Side-chain substitutions in an antibody Fv against Stage V sporulation protein G

A tyrosine flanked by charged residues stood out on one strand of the target, Stage V sporulation protein G from Bacillota. The site around it also held two phenylalanines and a helix bearing lysine and arginine. All structures and binding effects described here were predicted by computation, and none was measured.

Target sequence: MQISEVRLKKRDGDDKFLASGSITFEGMFVVSGIKVMRAKSGDLFVAYPSWKNSDGEYKDVCFPMTKALREDINMQVLSKYEEL

Starting Fv: VH: QVQLQQSGPRLVRPSQTLSLTCAISGDSIDDYGEAWSWIRQSPSRGLEWLGRTLYRRSWANDYAVSVKSRITVNPDTSRNQFTLQLNSVTPEDTALYYCARMDTKFELISGYFDYWGQGTLVTVSS VL: QSALTQPASVSGSPGQSITISCTGTSSDIGYGAAFSWYQQHPDKAPKVLLYEGDDRASGVSSRFSGSKSGNTASLTISGLQAEDQADYHCSSLTFDQKVVFGGGTKLTVL

Computed backbone of the complex, before any changes:
Amino acid sequence: MQISEVRLKKRDGDDKFLASGSITFEGMFVVSGIKVMRAKSGDLFVAYPSWKNSDGEYKDVCFPMTKALREDINMQVLSKYEEL
Amino acid sequence: QVQLQQSGPRLVRPSQTLSLTCAISGDSIDDYGEAWSWIRQSPSRGLEWLGRTLYRRSWANDYAVSVKSRITVNPDTSRNQFTLQLNSVTPEDTALYYCARMDTKFELISGYFDYWGQGTLVTVSS
Amino acid sequence: QSALTQPASVSGSPGQSITISCTGTSSDIGYGAAFSWYQQHPDKAPKVLLYEGDDRASGVSSRFSGSKSGNTASLTISGLQAEDQADYHCSSLTFDQKVVFGGGTKLTVL
């Protein structure tokens, strides 16, 4: 599954939530609401959309099902962030 | 280095509330990409996850179905600790209780327990 | 019935290799390929060996390796040593992102 586009908007005023945006797969499917976050260690990572259900539990809305896809998403999203 | 230090009573009478505390050093309880769990172990059930608390935009809890009606996990950011409260205990709640950090940095479904408390054996009897 | 099935015990001689299996009992288990493995010596807390199926935790010997095929994760220990005698637990999450553990496997080194 190929990433065809990453769009990010830089966020001001927060040292942990650095950007938000979307990933488009194969020009055909878009996942919006992805975030670029900073861990306490200083490392950057990609957070996926989540919601709080009626029982008050956070659940991931979507996520990569393979480690290879997650690593590809991380590389391309974080590379895009560094261009901003 | 992250360390989890448990405290709480080791003997609880039936029908009472089991309460345990897990104090965290070397990390912040409200850091994104981490969740804080209680896990217990007994000969009859093995390792059993009870529930977790985590912070994203707000605090949220998720509990095992088997204990959902009786359990509360409470974060305390001012003391950098979290607690387990298990109501209406019976002898079947006798177990070795652990707190553990769950690394969820990538996504919740990939989470794993990288740091564990020392364990607290809780006996429920009269 | 446990949501993750492990053999109750396995044994091996020093220097041998052994494999411990962990199989999800429904399609709901192993979603996202996120199996983890824990070693537990008597009277000690569990210690993570592997996460995400095959990634070794810091300080874990390369004698410990992991793999996954379908709904079954495997932990392989090569070059068995006396200190490997312990209980081994697998873990994963359900589709509803609740944590499940296998029943545990007692490894005896003879």
């Amino acid at each position: 599954m190929q990433i065809s586009e990453v769009r990010l908007k830089k966020r001001d005023g927060d040292d942990k939530f650095l950007a938000s945006g979307s990933i488009t797969f194969e020009g055909m499917f878009v996942v919006s609401g992805i975030k670029v976050m900073r861990a306490k260690s200083g490392d950057l990572f990609v957070a996926y959309p989540s919601w709080k259900n009626s029982d008050g539990e956070y659940k991931d809305v979507c996520f990569p099902m393979t480690k290879a896809l997650r690593e590809d998403i991380n590389m391309q999203v974080l590379s895009k962030y560094e261009e901003l | 280095q992250v360390q989890l230090q448990q405290s709480g009573p080791r003997l609880v009478r039936p029908s009472q509330t089991l309460s345990l505390t897990c104090a965290i050093s070397g990390d912040s309880i409200d850091d994104y990409g981490e969740a804080w769990s209680w896990i217990r172990q007994s000969p009859s059930r093995g390792l059993e996850w009870l529930g977790r608390t985590l912070y994203r935009r707000s605090w949220a809890n998720d509990y095992a179905v088997s204990v959902k009606s009786r359990i509360t996990v409470n974060p305390d950011t001012s003391r950098n600790q979290f607690t387990l409260q298990l109501n209406s205990v019976t002898p079947e709640d006798t177990a070795l209780y652990y707190c553990a950090r769950m690394d969820t940095k990538f996504e919740l479904i990939s989470g794993y327990f990288d740091y564990w408390g020392q364990g607290t054996l809780v006996t429920v009897s009269s | 019935q446990s949501a993750l099935t492990q053999p109750a015990s396995v044994s091996g001689s020093p220097g041998q290799s052994i494999t411990i299996s962990c199989t999800g009992t429904s399609s709901d288990i192993g979603y996202g390929a996120a199996f983890s493995w824990y070693q537990q010596h008597p009277d000690k807390a569990p210690k993570v060996l592997l996460y995400e199926g095959d990634d070794r935790a810091s300080g874990v010997s390369s004698r410990f390796s992991g793999s996954k095929s379908g709904n079954t994760a495997s932990l392989t220990i090569s070059g068995l040593q006396a200190e490997d005698q312990a209980d081994y637990h697998c873990s994963s999450l359900t589709f509803d992102q609740k944590v499940v553990f296998g029943g545990g496997t007692k490894l005896t080194v003879l």

Numbering runs sequentially along each chain shown, with no antibody scheme applied. Binder residues carry the prefix VH or VL, and residues without one belong to the target. Each step was built on the template, meaning the best design up to that point.

Step 1. VL G32E replaced a CDR-L1 glycine that only grazed M65. With the glutamate in place, modelled binding rose sharply, and the variant became the template. The new side chain had no stable contact in this model, but VL A33 and VL E52 gained contacts with K67. Farther off, VH D31 gained a salt bridge to K16 and VH R56 lost one to D60. The benefit may have been indirect, with the loop settling differently once its flexible glycine was gone.

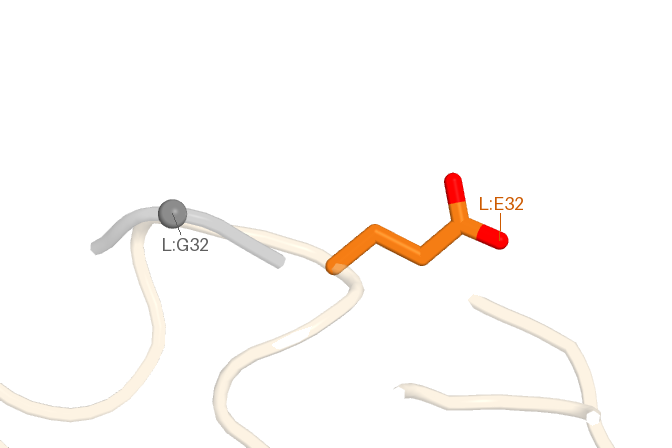
VL G32E, with the old binder laid onto the new pose, the old side chain gray and the new one orange; target residues, blue in close-ups, are too distant to be drawn here. Only one of the repeated predictions is pictured each time, with dashes for its possible hydrogen bonds; some don't hold up in repeat predictions, and the text doesn't count them.

Step 2. VH I109A + VL L93V shortened a CDR-H3 residue lying against F63 and a CDR-L3 residue with no lasting target contact. So edited, the Fv was predicted to bind more strongly, and both substitutions were carried forward. VH A109 still touched F63, and VL V93 stayed off the target. The contacts did not explain the gain, and neither substitution could be credited alone.

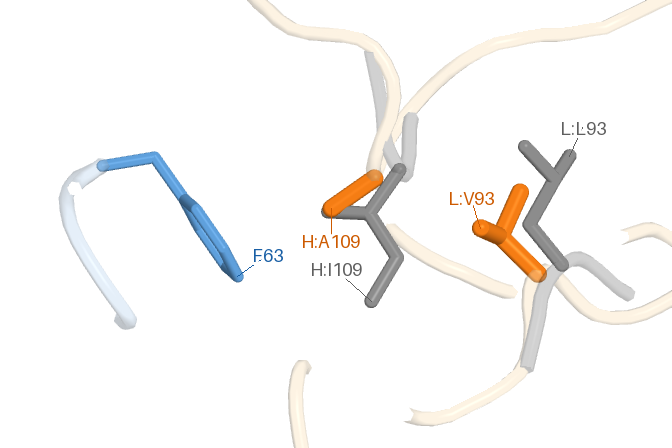
VH I109A + VL L93V, shown with target F63.

Step 3. VH F106Y added a hydroxyl to a CDR-H3 ring that rested on R70. The variant's affinity was estimated to be close to that of the template, which was retained. Tyrosine lay against R70 as phenylalanine had, and the hydroxyl apparently found nothing useful to do.

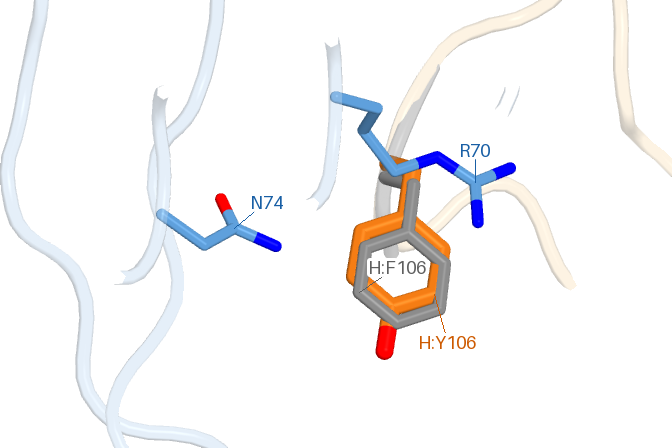
VH F106Y, shown with target R70 and N74.

Step 4. VH S28K changed a CDR-H1 serine that merely brushed K40. With lysine there, binding held steady in the model, and the template stood. The longer side chain was just as marginal to K40, probably leaving the two positive charges free to avoid each other.

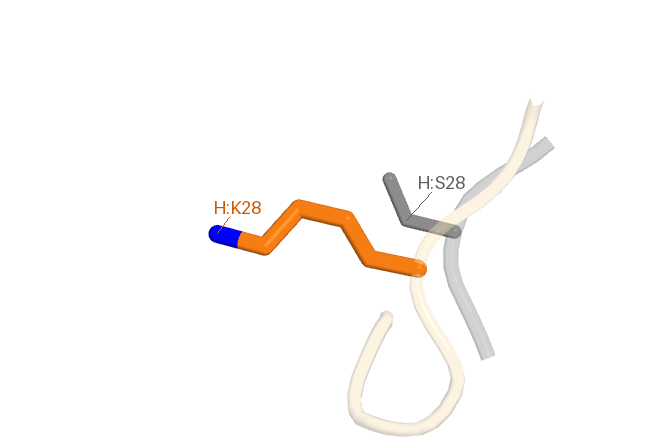
VH S28K, with no target residue near enough to be drawn.

Step 5. VH K105R exchanged one basic residue for another where CDR-H3 leaned on F45. The edited Fv was expected to bind about as strongly, so lysine stayed. Arginine kept the F45 contact and added a salt bridge to D43. Surface ion pairs often barely repay the cost of shedding water, which may be why this one brought no clear gain.

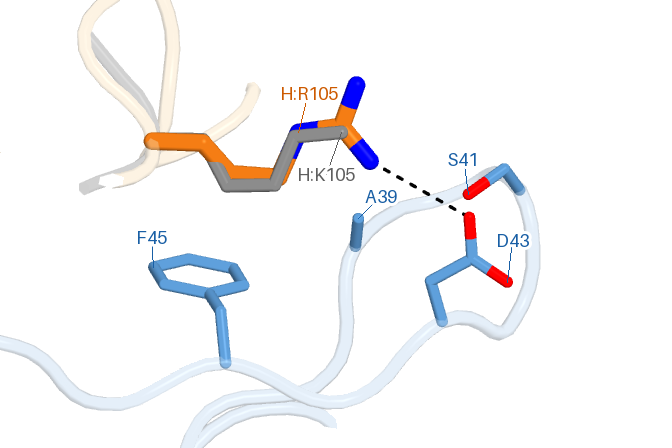
VH K105R, shown with target A39, S41, D43 and F45.

Step 6. VH G33T gave a side chain to a CDR-H1 position that had no consistent target contact. Affinity was estimated to be higher than the template's, and this variant took its place. The threonine settled against F45, while neighbouring VH Y32 left A47, met K16 and hydrogen-bonded to the R38 backbone. The VH D31 salt bridge to K16 and the VH L108 contact with K59 disappeared. Added packing and a better-seated tyrosine plausibly outweighed those losses.

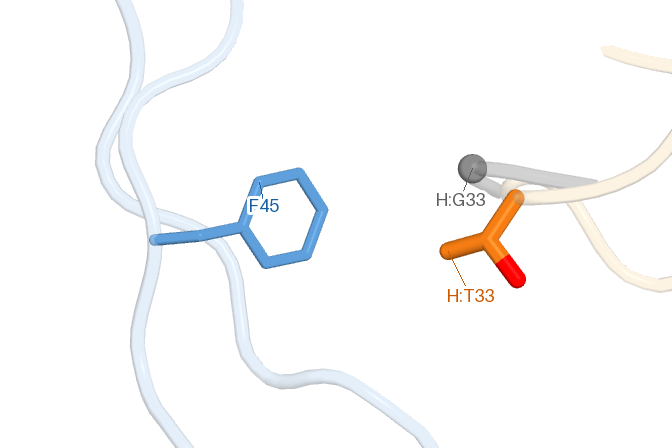
VH G33T, shown with target F45.

Step 7. VL Q97D altered a CDR-L3 glutamine that lay along K59 and D60 and hydrogen-bonded to the D60 backbone. Modelled binding dropped steeply, and the substitution was discarded. Aspartate still touched K59 but lost both interactions with D60. It is shorter than glutamine and lacks the amide donor, so the likely costs were the missing hydrogen bond and a negative charge brought near D60.

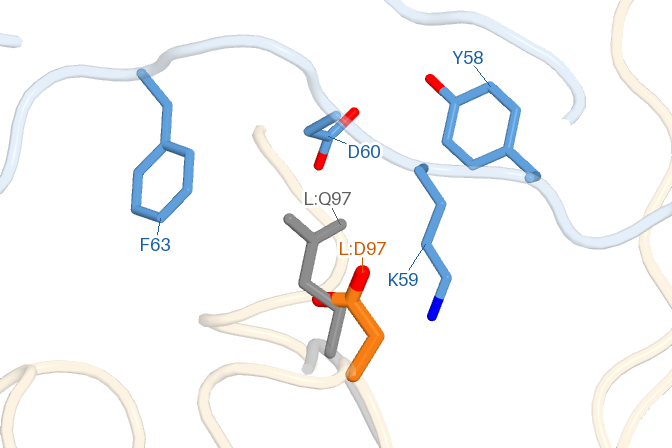
VL Q97D, shown with target Y58, K59, D60 and F63.

Step 8. VL Y31V removed a CDR-L1 ring that spanned F63, P64, M65 and T66, with hydrogen bonds to the P64 backbone and to R70. This Fv was predicted to bind about as strongly, and the template was unchanged. Valine kept only F63 and M65, while VL E32 gained a main-chain hydrogen bond with M65 and CDR-H1 added contacts with R38 and A39. These adjustments may have offset the tyrosine's lost interactions.

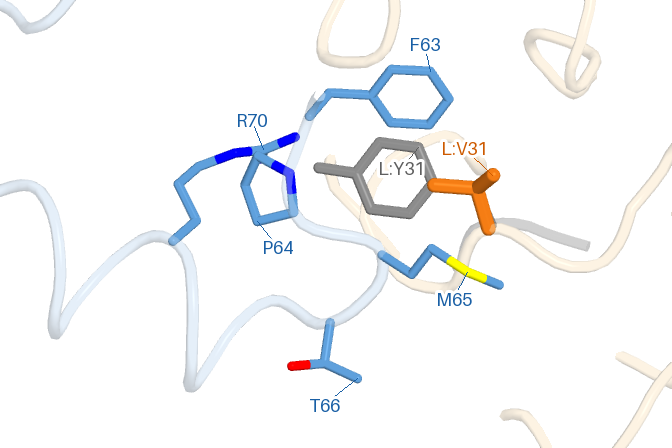
VL Y31V, shown with target F63, P64, M65, T66 and R70.

Step 9. VH L54A trimmed a CDR-H2 leucine that pressed against Y58, the tyrosine on the charged strand. Estimated affinity was lower than the template's, so leucine was kept. Alanine no longer reached the target, suggesting that the leucine's nonpolar cover over the ring had been contributing.

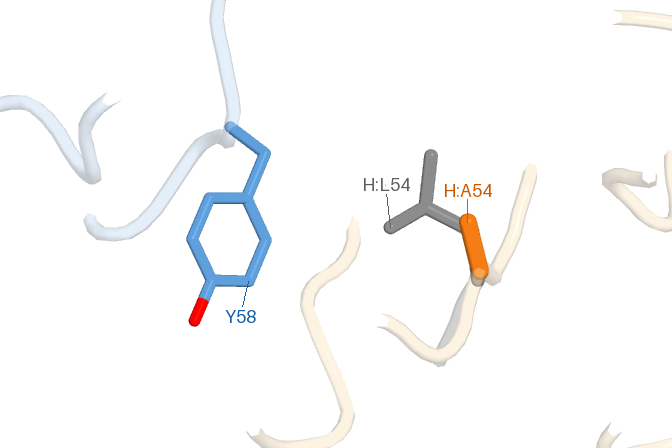
VH L54A, shown with target Y58.

Step 10. VH Y32K replaced the CDR-H1 tyrosine that touched K16, M37 and F45 and bonded to the R38 backbone. Binding fell in the model, and lysine was not adopted. It made no persistent contact, and VH T33 came off F45. VH E34 lost its salt bridge to K40 and VH W59 its backbone bond to K52. Despite some new contacts elsewhere, a flexible charged chain seemed a poor substitute for a ring on the hydrophobic surface of M37 and F45.

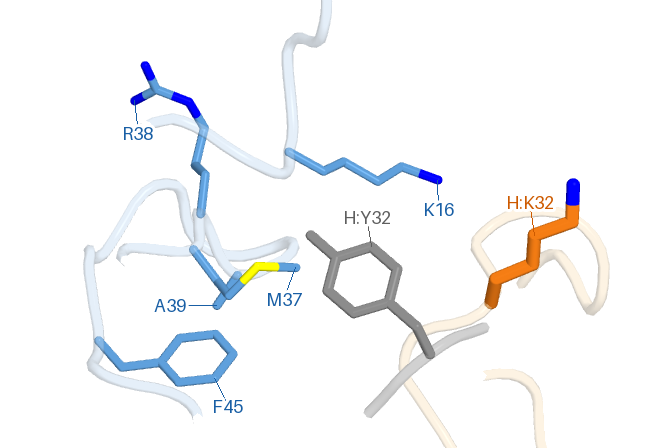
VH Y32K, shown with target K16, M37, R38, A39 and F45.

Step 11. VH F106R + VL E32L changed both the phenylalanine on R70 and the glutamate, which in the current template touched K67 and bonded to its backbone. The doubly edited Fv was predicted to bind less strongly and was set aside. Arginine stayed against R70, placing like charges together, and leucine only skimmed M65. VL Y31 lost its F63 contact and R70 hydrogen bond, and VL A33 left K67. Repulsion or a loosened CDR-L1 could have been responsible, but this step did not separate them.

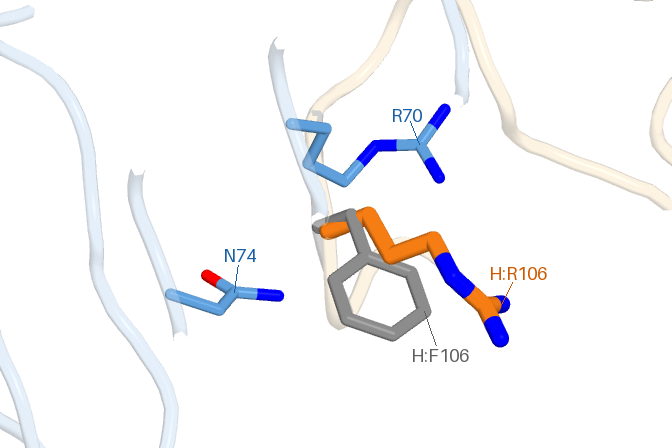
VH F106R, shown with target R70 and N74.

Step 12. VL Y31I returned to the tyrosine that covered F63 through T66 and bonded to P64 and R70. The variant's estimated affinity was near the template's, and tyrosine remained. Like valine, isoleucine held F63 and M65, and VL E32 again formed a main-chain bond with M65. Together the two variants suggested that a branched hydrophobic residue was sufficient here.

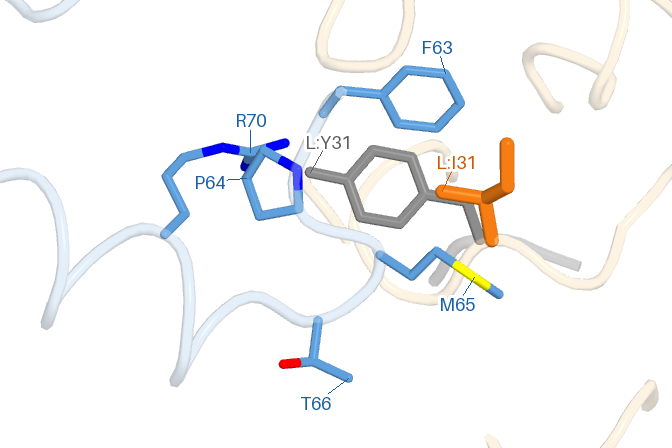
VL Y31I, shown with target F63, P64, M65, T66 and R70.

Step 13. VL K98D reversed the charge of a CDR-L3 lysine that paired with E57 while sitting near the like-charged K59. Computed binding dropped, and the template kept its lysine. Aspartate paired with K59 instead. VH A60, VH N61 and VH D62 picked up contacts, but VH K68 lost its salt bridge to D55. Since VL D96 and VH D62 already engaged K59, another acid there probably did not repay the lost pairings with E57 and D55.

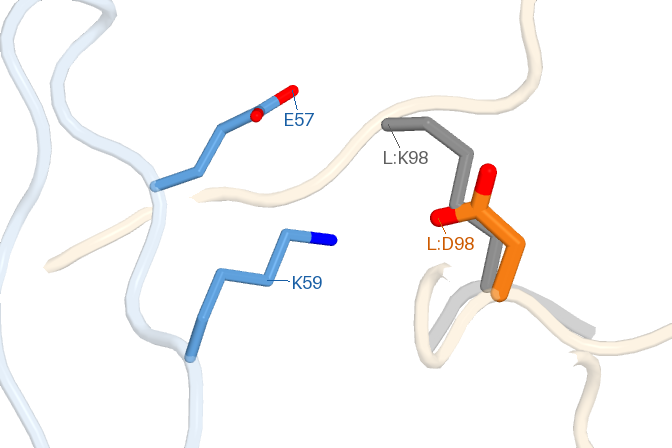
VL K98D, shown with target E57 and K59.

Step 14. VH S58E replaced a CDR-H2 serine that hydrogen-bonded to K52 and Y58. With this substitution the Fv was expected to bind much as before, and the template stood. Glutamate formed a salt bridge with K52 and rested against Y58, which looked like an even trade for the serine's hydrogen bonds.

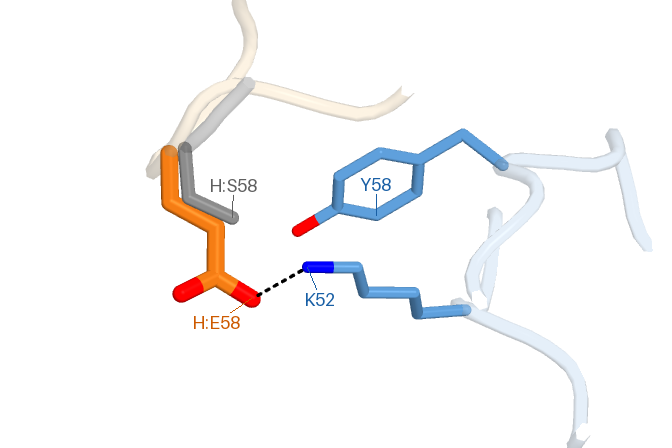
VH S58E, shown with target K52 and Y58.

Step 15. VL G30W put a large ring at a CDR-L1 glycine that had only a glancing contact with M65. Affinity was estimated to be below the template's, so glycine was retained. Tryptophan reached both F63 and M65, and the contacts therefore did not account for the decline. Strain in fitting the ring into the loop was one possibility.

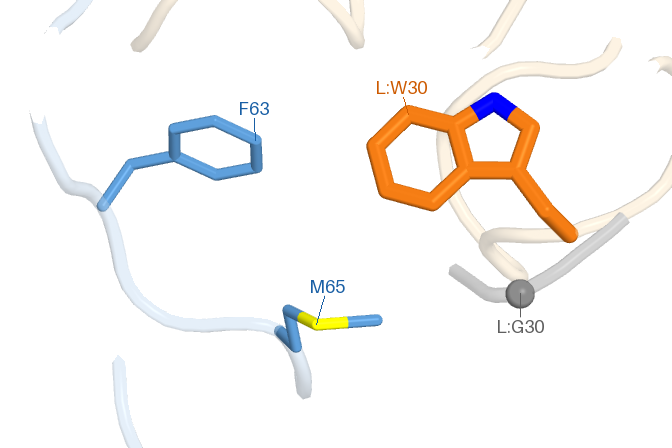
VL G30W, shown with target F63 and M65.

Step 16. VH A60I enlarged a CDR-H2 alanine whose methyl group sat against Y58. Binding fell sharply in the model, and the substitution was rejected. Isoleucine touched E57 as well as Y58, but VH S58 and the VH W59 backbone both lost their hydrogen bonds to K52. The branched side chain probably wedged apart two surfaces that had fitted closely.

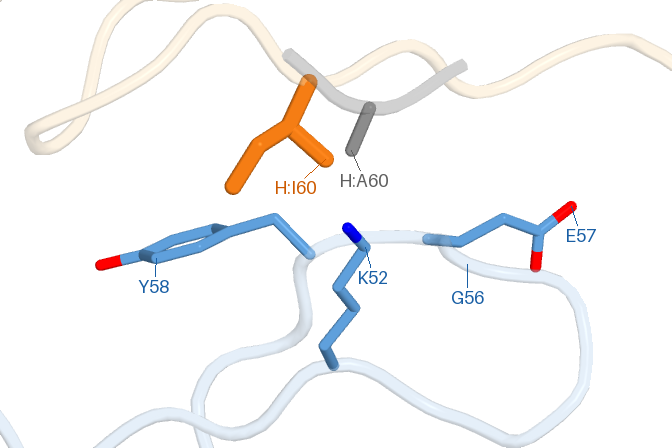
VH A60I, shown with target K52, G56, E57 and Y58.

Step 17. VL G30I + VL E32W replaced the glycine at the edge of M65 and the glutamate on K67. The resulting Fv was predicted to bind about as strongly as the template, and neither substitution was kept. Neither new side chain held a target contact, VL A33 left K67, and VL Y31 lost its bond to R70. Those losses left the unchanged outcome unexplained. The result hinted that the gain in step 1 did not require glutamate specifically, although the paired substitution made this uncertain.

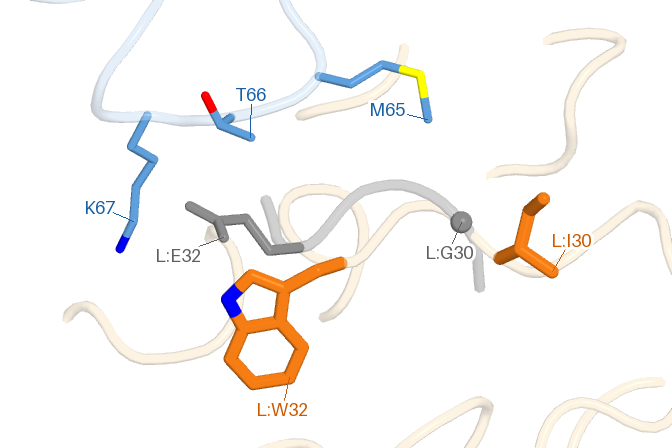
VL G30I + VL E32W, shown with target M65, T66 and K67.

Step 18. VH F106K placed a lysine where phenylalanine rested on R70. Its affinity was estimated to be similar to that of the template, which stayed in place. Lysine lay against R70 despite their like charges, while VH T33 gained a contact with A39 and VH L108 one with K59. The position thus seemed to tolerate a positive residue, so charge alone was an unlikely explanation for step 11.

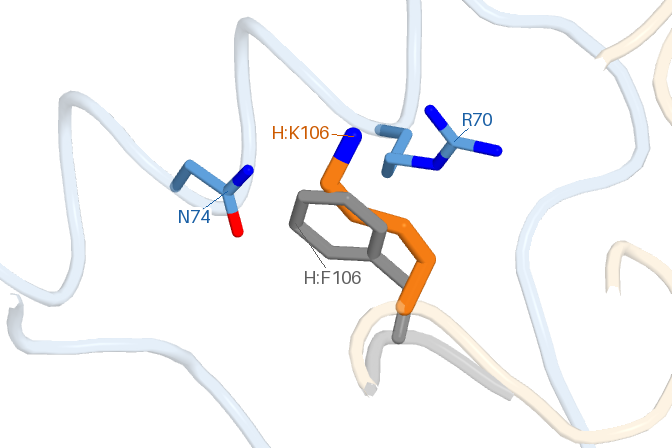
VH F106K, shown with target R70 and N74.

The best design overall was the template established in step 6. It carried VH G33T + VH I109A + VL G32E + VL L93V and was predicted to bind far better than the starting Fv, with a confidently modelled interface.

Final Fv: VH: QVQLQQSGPRLVRPSQTLSLTCAISGDSIDDYTEAWSWIRQSPSRGLEWLGRTLYRRSWANDYAVSVKSRITVNPDTSRNQFTLQLNSVTPEDTALYYCARMDTKFELASGYFDYWGQGTLVTVSS VL: QSALTQPASVSGSPGQSITISCTGTSSDIGYEAAFSWYQQHPDKAPKVLLYEGDDRASGVSSRFSGSKSGNTASLTISGLQAEDQADYHCSSVTFDQKVVFGGGTKLTVL

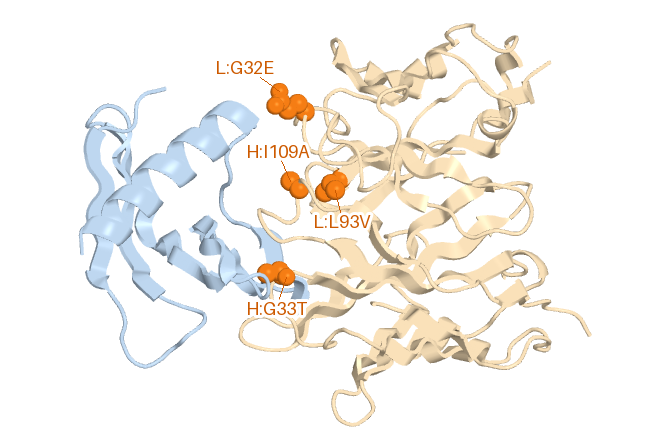
The whole final complex, with the target pale blue, the binder pale orange and the side chains that differ from the start as orange spheres.

Against this target, the predictions favored a close fit along the stretch from K52 to D60. Around Y58, that meant a nonpolar side chain long enough to reach the ring at VH L54 and a small one at VH A60, leaving room for hydrogen bonds to K52. It also meant a neutral amide at VL Q97 for the D60 backbone and a positive charge at VL K98 facing E57. On the M37 and F45 surface, the models preferred an aromatic VH Y32, with VH T33 beside it in place of glycine.

Around F63 and the basic helix, the predictions were more permissive. Valine or isoleucine could stand in for VL Y31, and tyrosine or lysine for VH F106. VL E32 was strongly favored over glycine, possibly through loop shape, and the smaller VH A109 and VL V93 were favored as a pair. Acidic residues in CDR-L2 and at VH E107 paired with K67 and R70, though none of them was varied.

The changes to avoid, by these predictions, were above all isoleucine's bulk at VH A60 and a short acid at VL Q97. Truncating VH L54, putting lysine at VH Y32, reversing the charge of VL K98 and placing tryptophan at VL G30 were also disfavored. An added contact or salt bridge was not by itself a reliable sign of stronger predicted binding.